# Sequence changes in a minibinder against a Diaporthe DUF7053 domain-containing protein

Target sequence: MPSEATITTTLATGVKEEAVIASLHNHEVYIKVTCPHLIDYKKISGEPAVGQSCVYEVTDKRPIGQTTFRLTLVNQPKGIDATVDGKSPTGSIHIESKWSVTSGRIEESIAIDSNAIMKRMIKGSVEKSHPEHHQSFVQAAQA

Starting binder sequence: VLENLDPAERAAVESIELVASLAGDEKFYRAFLPFFEDAKRKYGSLSALLRSKEDILRFFEEFIREYQ

Predicted starting complex, target first:
């Protein structure tokens, strides 16, 4: 799938790339940063090793109840690959995110597979919100 | 406004909630609420406007144009 959005954050002086990568490899941190109203998550399969697929079912609190979606994480040497899958009455959504921490930057490349209207909504939403997510991973790396 | 949703209105809200969850963006959902409430106030019920998946998506396209 072609990338729909790329979000880049320059790391401030003194921030260690390896520490940021370690925070991305911590799946509890990943889920809590990317799902701020998290109720719970459950590992469905896999173990968190580089190159290994680890699948979670994630439940997020919503005003009319809760949303449950599937999250697949694959740790990479310099980042992480993430896939989310969900179903709604207006169509299924599949998002692939590739994270890379190199050259003093966090880069998140996002591909979206959905109908065109939902894709426009998701693209606008991630472009506005994900820089804050990048800062949260930096903060986790410095704790 | 979320207390008395008919099935078509619920389908629209649930779809927006999924987008907000997958994008990790609560602000998107909060921008949608006033748009939805204004439309519901204007028409009383959105069922006739939201009869199909395609109609719901057309409604979302109007939201995108107004609250980008």
């Amino acid at each position: 799938m072609p990338s729909e959005a790329t979000i880049t954050t320059t790391l401030a002086t003194g921030v260690k790339e390896e520490a940021v990568i370690a925070s991305l490899h911590n799946h509890e941190v990943y889920i809590k940063v990317t799902c701020p109203h998290l109720i719970d998550y459950k590992k469905i399969s896999g173990e968190p090793a580089v190159g290994q697929s680890c699948v979670y079912e994630v439940t997020d609190k919503r005003p009319i109840g809760q949303t449950t979606f599937r999250l697949t994480l694959v740790n990479q040497p310099k980042g992480i690959d993430a896939t989310v899958d969900g179903k709604s009455p207006t169509g299924s959504i599949h998002i692939e995110s590739k994270w890379s921490v190199t050259s003093g930057r966090i880069e998140e490349s996002i591909a979206i597979d959905s109908n065109a209207i939902m894709k426009r909504m998701i693209k606008g939403s991630v472009e506005k919100s994900h820089p804050e997510h990048h800062q949260s991973f930096v903060q986790a790396a410095q704790a | 406004v979320l207390e008395n949703l008919d099935p078509a209105e619920r389908a629209a809200v649930e779809s927006i909630e999924l987008v907000a969850s997958l994008a990790g963006d609560e602000k998107f959902y909060r921008a949608f609420l006033p748009f939805f409430e204004d439309a519901k106030r204007k028409y009383g019920s959105l069922s006739a406007l939201l009869r199909s998946k395609e109609d719901i998506l057309r409604f979302f396209e109007e939201f995108i144009r107004e609250y980008q």

All structures and binding outcomes described here were computational predictions, not measurements.

## D25N+E26Y

Binder Asp25 hydrogen-bonded to target Ser125, while Glu26 touched target His37 and formed a salt bridge with Arg62. Binding was modelled for D25N+E26Y, which neither helped nor hurt, so the starting binder remained the parent sequence. Asn25 added a bond to the Ser125 backbone, possibly offsetting the salt bridge that Tyr26 lost.

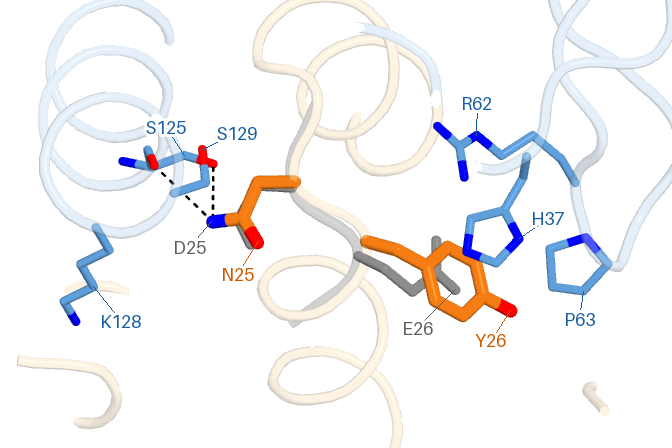
D25N+E26Y near target His37, Arg62 and Ser125, with old side chains gray, new ones orange and target residues blue. In every panel, a dashed line is a polar contact in that particular model; the text counts only contacts that most of the models share.

## E26Y+L57N

Binder Glu26 paired with target Arg62, and Leu57 lay against target Thr90, Asn115 and Ile117. The E26Y+L57N variant showed much poorer predicted binding. Tyr26 touched only target His37, and Asn57 only Ile117. Since E26Y had been tolerated alongside D25N, losing leucine's nonpolar packing was the likelier cause.

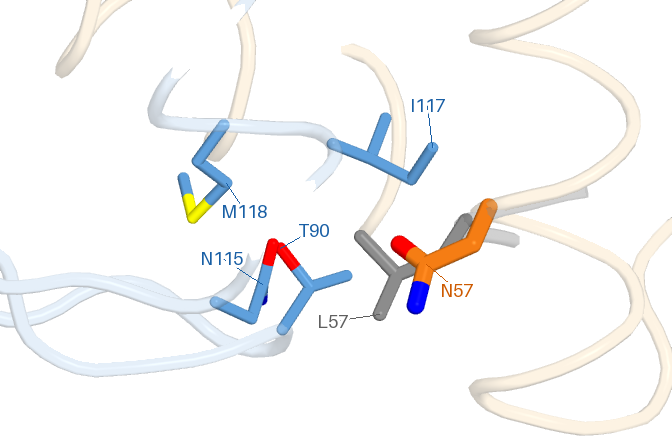
L57N beside target Thr90, Asn115 and Ile117.

## S15Y+E26T

Binder Ser15 hydrogen-bonded to target Ser88 and Thr90, and Glu26 met target His37 and Arg62. Introducing S15Y+E26T produced a steep decline in predicted binding. Tyr15 touched target Thr90 and Met118 without serine's bonds, Thr26 met target Pro36, and binder Ala11 and Glu14 left target Pro89. The ring probably crowded this target loop.

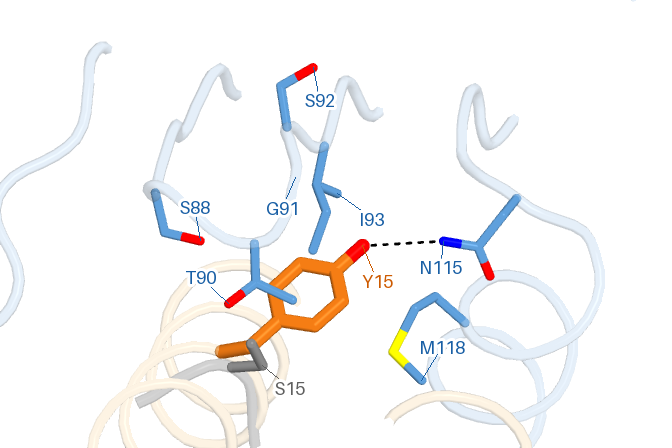
S15Y beside target Ser88, Thr90 and Met118.

## R10M+V19Y

Binder Arg10 grazed target Ile64, and Val19 sat against target Met121 and Ile122. The R10M+V19Y changes greatly reduced predicted affinity. Met10 packed against Ile64 and Tyr19 bonded to target Thr90, but binder Ser15 lost its bond to target Ser88. Tyrosine may have been too large for valine's place.

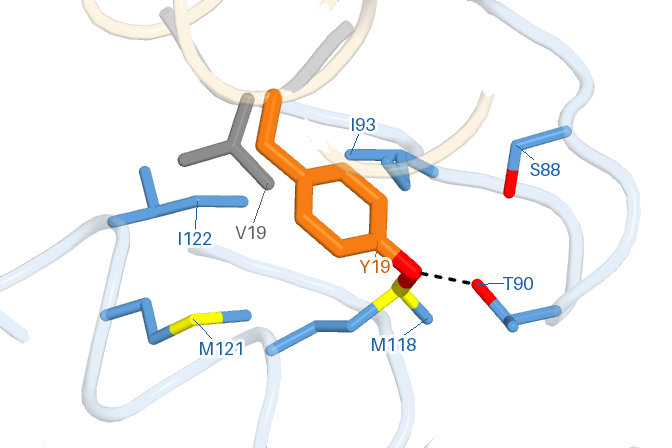
V19Y among target Thr90, Ile93, Met118 and Met121.

## D25M+L57Y

Binder Asp25 bonded to target Ser125, and Leu57 contacted target Thr90, Asn115 and Ile117. Variant D25M+L57Y was predicted to be affinity-lowering. Tyr57 gained bonds to Thr90 and Asn115, and Met25 reached target Ile122 and Val126. Losing the Ser125 bond, along with one from binder Gly24 to target His133, may have outweighed these gains.

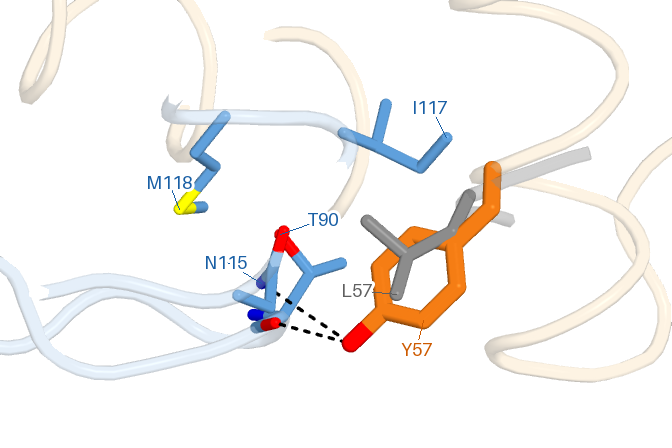
L57Y beside target Thr90, Asn115 and Ile117.

## L2I+A23P

Binder Leu2 touched target Ile64, and the Ala23 backbone bonded to target His130. Compared with the parent sequence, the binder carrying L2I+A23P showed a loss of predicted affinity. Ile2 made no stable contact, while Pro23 kept the bond and added packing against target Ser125 and Val126. Proline may have strained the end of the binder's first helix.

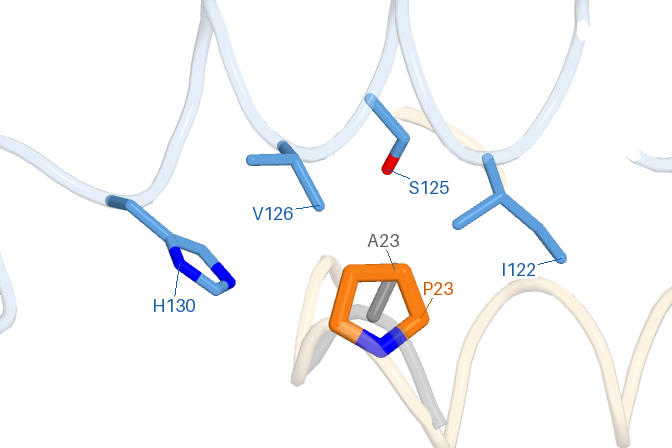
A23P near target Ser125, Val126 and His130.

## E17Q+E61A

Binder Glu17 contacted target Arg62 and Ile64, while Glu61 touched target Ile117 and formed a salt bridge with Arg120. Binding was modelled for E17Q+E61A, which helped, and this design became the parent sequence. Gln17 kept the same contacts, including a bond to the Ile64 backbone, whereas Ala61 lost the salt bridge. The contacts did not explain the gain.

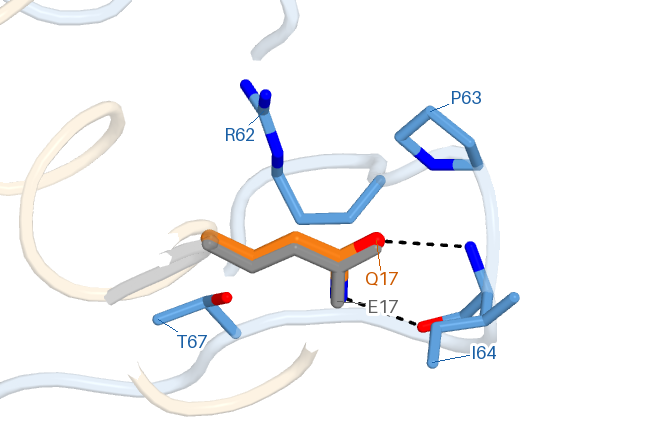
E17Q beside target Arg62 and Ile64.

## A23L+D25E+Y29R

Binder Ala23, Asp25 and Tyr29 contacted target His130, Ser125 and Pro63, respectively. The A23L+D25E+Y29R variant showed far poorer predicted binding. Glu25 still bonded to Ser125, and Arg29 traded Pro63 for target His37 and Lys61. Leu23 reached target Ile122 as binder Val19 lost it, suggesting crowding, although no change was isolated.

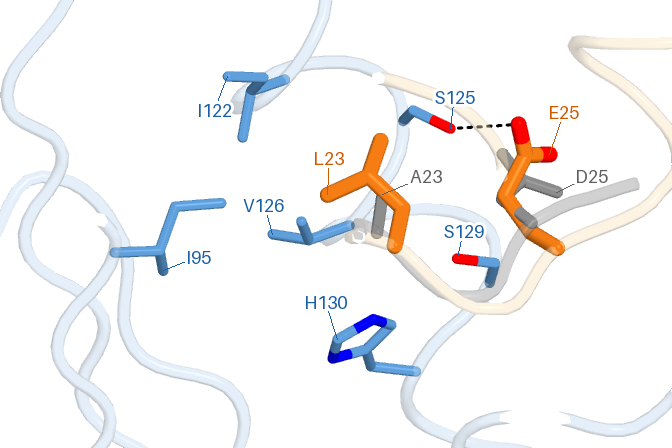
A23L+D25E near target Ile122, Ser125, Val126 and Ser129.

## L2M+K27R+I56R

Binder Leu2 touched target Ile64, Lys27 paired with target Glu132, and Ile56 rested on target Thr90. Introducing L2M+K27R+I56R improved predicted binding, and all three changes were carried forward. Met2 had no lasting contact, Arg27 bonded to the backbone of target Lys128, and Arg56 bonded to target Thr90 and the Pro89 backbone. Arginine's reach and hydrogen-bond donors plausibly helped at either site.

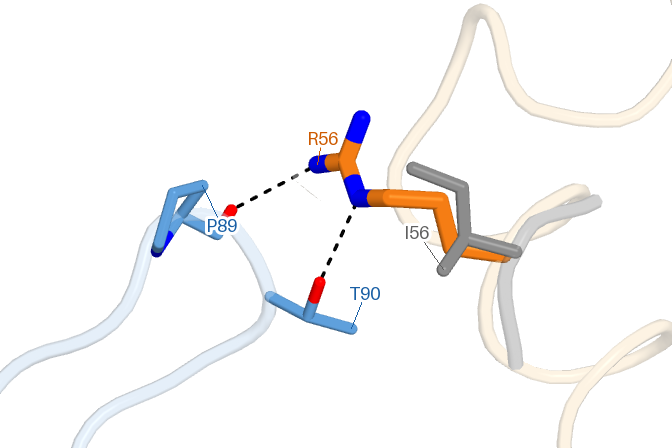
I56R beside target Pro89 and Thr90.

## F60W+I64E

Binder Phe60 contacted target Thr90 and Met121, and binder Ile64 contacted target Arg120 and Met121. The F60W+I64E changes sharply reduced predicted affinity. Trp60 exchanged Thr90 for target Ile117, and Glu64 formed a salt bridge with Arg120 but left Met121, as did binder Val19. Poorer nonpolar cover of Met121 was a likely cost.

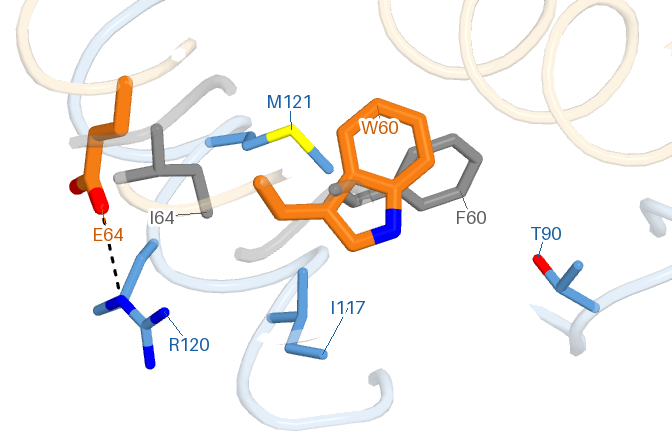
F60W+I64E near target Ile117, Arg120 and Met121.

## Y29R+F60Y+I64V

Binder Tyr29 lay on target Pro63, while binder Phe60 and Ile64 shared target Met121. Variant Y29R+F60Y+I64V was predicted to be strongly affinity-lowering. Arg29 paired with target Asp60 and Tyr60 bonded to target Thr90, but Val64 lost target Arg120, and binder Glu26 lost its salt bridge to target Arg62. The new polar contacts apparently failed to compensate.

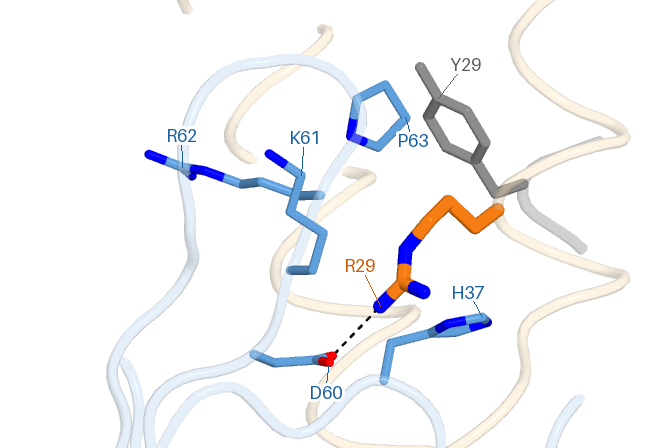
Y29R near target Asp60, Arg62 and Pro63.

## L18V+F28S+F60Y

Binder Leu18 covered target Gly86, Lys87, Ser88 and Ile93, while binder Phe28 and Phe60 met target Met121. Relative to the parent sequence, the binder carrying L18V+F28S+F60Y showed a large loss of predicted affinity. Val18 reached only target Thr67 and Ser88, and Ser28 left Met121, though Tyr60 kept it. The smaller side chains probably left the interface underfilled.

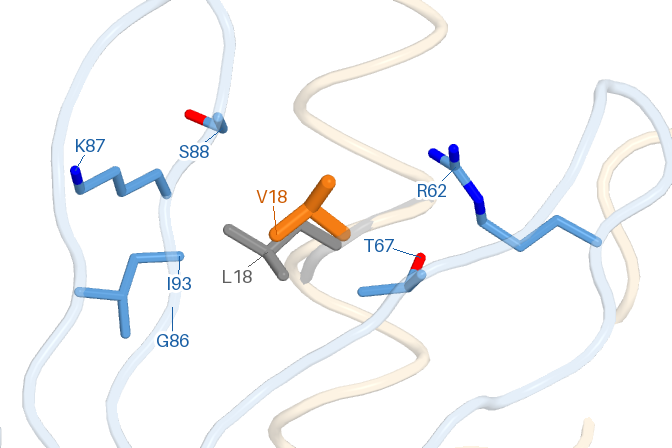
L18V among target Thr67, Gly86, Ser88 and Ile93.

## F28M+Y29H

Binder Phe28 touched target Met121, and Tyr29 touched target Pro63. Binding was modelled for F28M+Y29H, which made little difference, and the parent sequence was retained. Met28 only brushed target Ser125, while His29 kept Pro63 and bonded to target Arg62. Either the Phe28 ring was dispensable or the added contacts offset its loss.

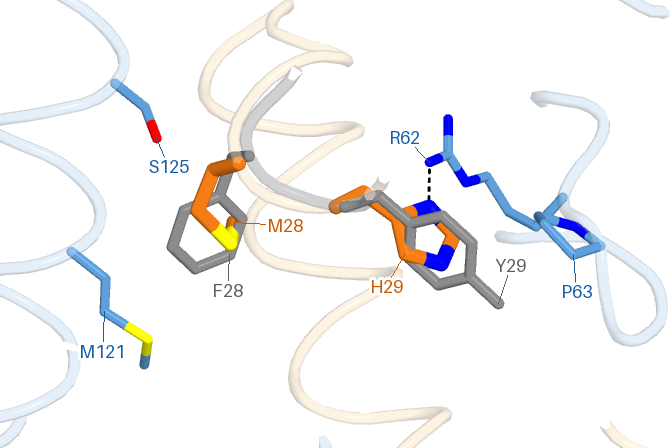
F28M+Y29H near target Arg62, Pro63, Met121 and Ser125.

## V19K+I64R

Binder Val19 contacted target Met121 and Ile122, and binder Ile64 contacted target Arg120 and Met121. The V19K+I64R variant showed much poorer predicted binding. The binder could not be placed reliably, leaving its new contacts unknown. Positive charges probably suited neither this nonpolar patch nor the neighboring Arg120.

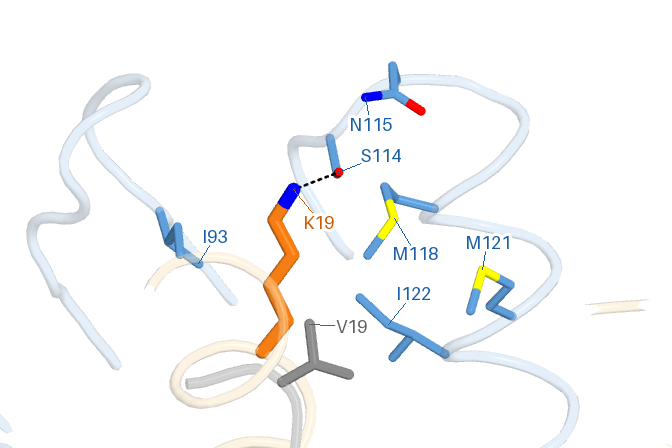
V19K with target Met118, Met121 and Ile122.

## L22A+A23T

Binder Leu22 contacted target Phe69, Val84 and Ile93, and Ala23 met target Ser125, Ser129 and His130. Introducing L22A+A23T improved predicted binding, giving a new parent sequence. Ala22 made only faint contact, while Thr23 bonded to Ser125 and packed against target Ile122 and Val126. Threonine's hydroxyl and methyl groups seemed to suit this mixed surface, although the smaller Ala22 may also have contributed.

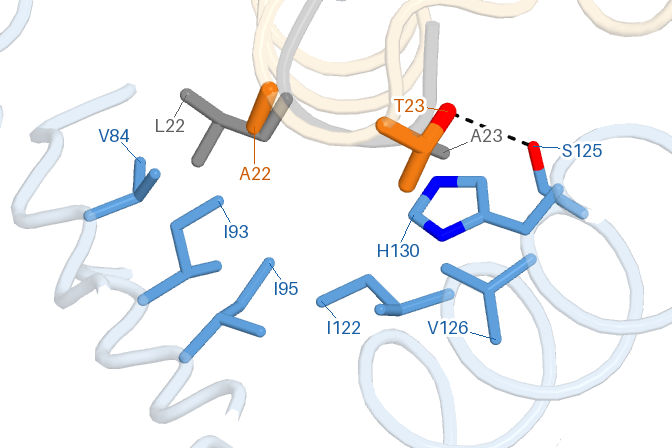
L22A+A23T near target Val84, Ile93, Ser125 and Val126.

## S21N+D25L+F28T

Binder Ser21 bonded to target Asp60, Asp25 bonded to target Ser125, and Phe28 covered target Met121 and Ser125. The S21N+D25L+F28T changes greatly reduced predicted affinity. Thr28 gained a bond to Ser125, but Asn21 lost the Asp60 bond, and binder Leu25 and Thr23 no longer bonded to Ser125. Disruption of this polar network was a plausible cause.

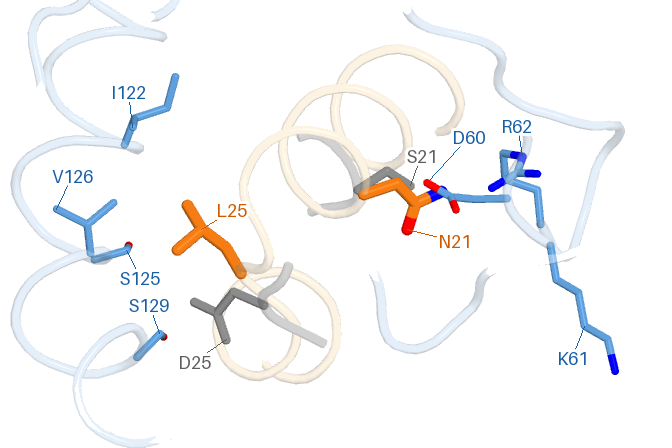
S21N+D25L near target Asp60, Ile122, Ser125 and Val126.

## R10K+S15Y+Y29F

Binder Arg10 touched target Ile64, Ser15 bonded to target Ser88 and Thr90, and Tyr29 touched target Pro63. Variant R10K+S15Y+Y29F was predicted to be strongly affinity-lowering. Lys10 and Phe29 kept those contacts. Tyr15 packed more widely and bonded to target Asn115, but serine's bonds and the packing of binder Ala11 and Glu14 on target Pro89 again vanished, suggesting that S15Y was responsible.

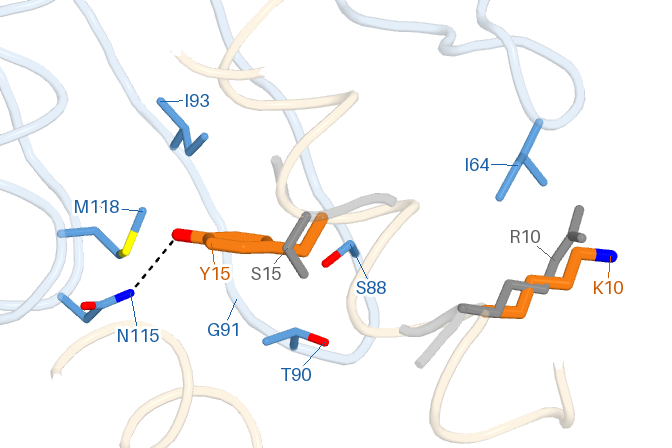
R10K+S15Y near target Ile64, Ser88, Thr90 and Asn115.

## L2M+E17Q+L22A+A23T+K27R+I56R+E61A

The best design combined these seven changes. It was predicted to bind far better than the starting binder, with a confidently modelled interface.

Final binder sequence: VMENLDPAERAAVESIQLVASATGDERFYRAFLPFFEDAKRKYGSLSALLRSKEDRLRFFAEFIREYQ

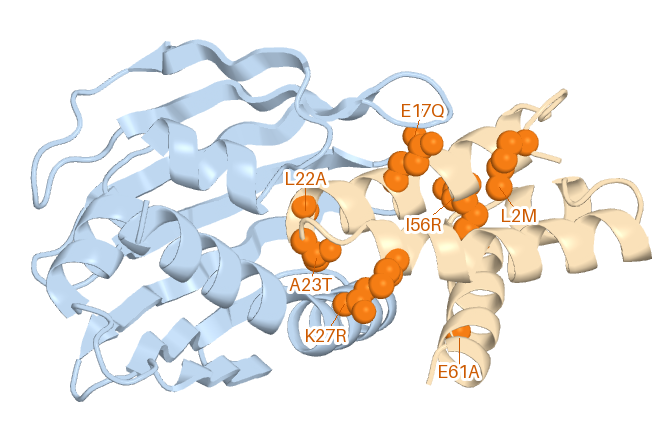
The final complex, with the target pale blue, the binder pale orange and changed side chains as orange spheres.

## What the predictions favored

The binder's first helix carried much of the interface. The predictions favored small hydroxyl side chains at binder positions 15 and 21, facing target Ser88, Thr90 and Asp60. They also favored nonpolar packing, with binder Leu18 on the target strands, Val19, Phe60 and Ile64 around target Met121, and Leu57 beside target Ile117. A polar residue at binder position 25 maintained the bond to target Ser125.

Predicted gains came in groups, so individual credit remained uncertain: uncharged Gln17 with Ala61, small Ala22 with Thr23, and Met2 with arginines at binder positions 27 and 56. Designs fared worse when they included tyrosine at 15, a bulky or charged residue at 19, proline or leucine at 23, a nonpolar residue at 25, arginine at 29, or any tested replacement at 18, 57, 60 or 64. Added polar contacts generally did not rescue designs that gave up established packing or hydrogen bonds.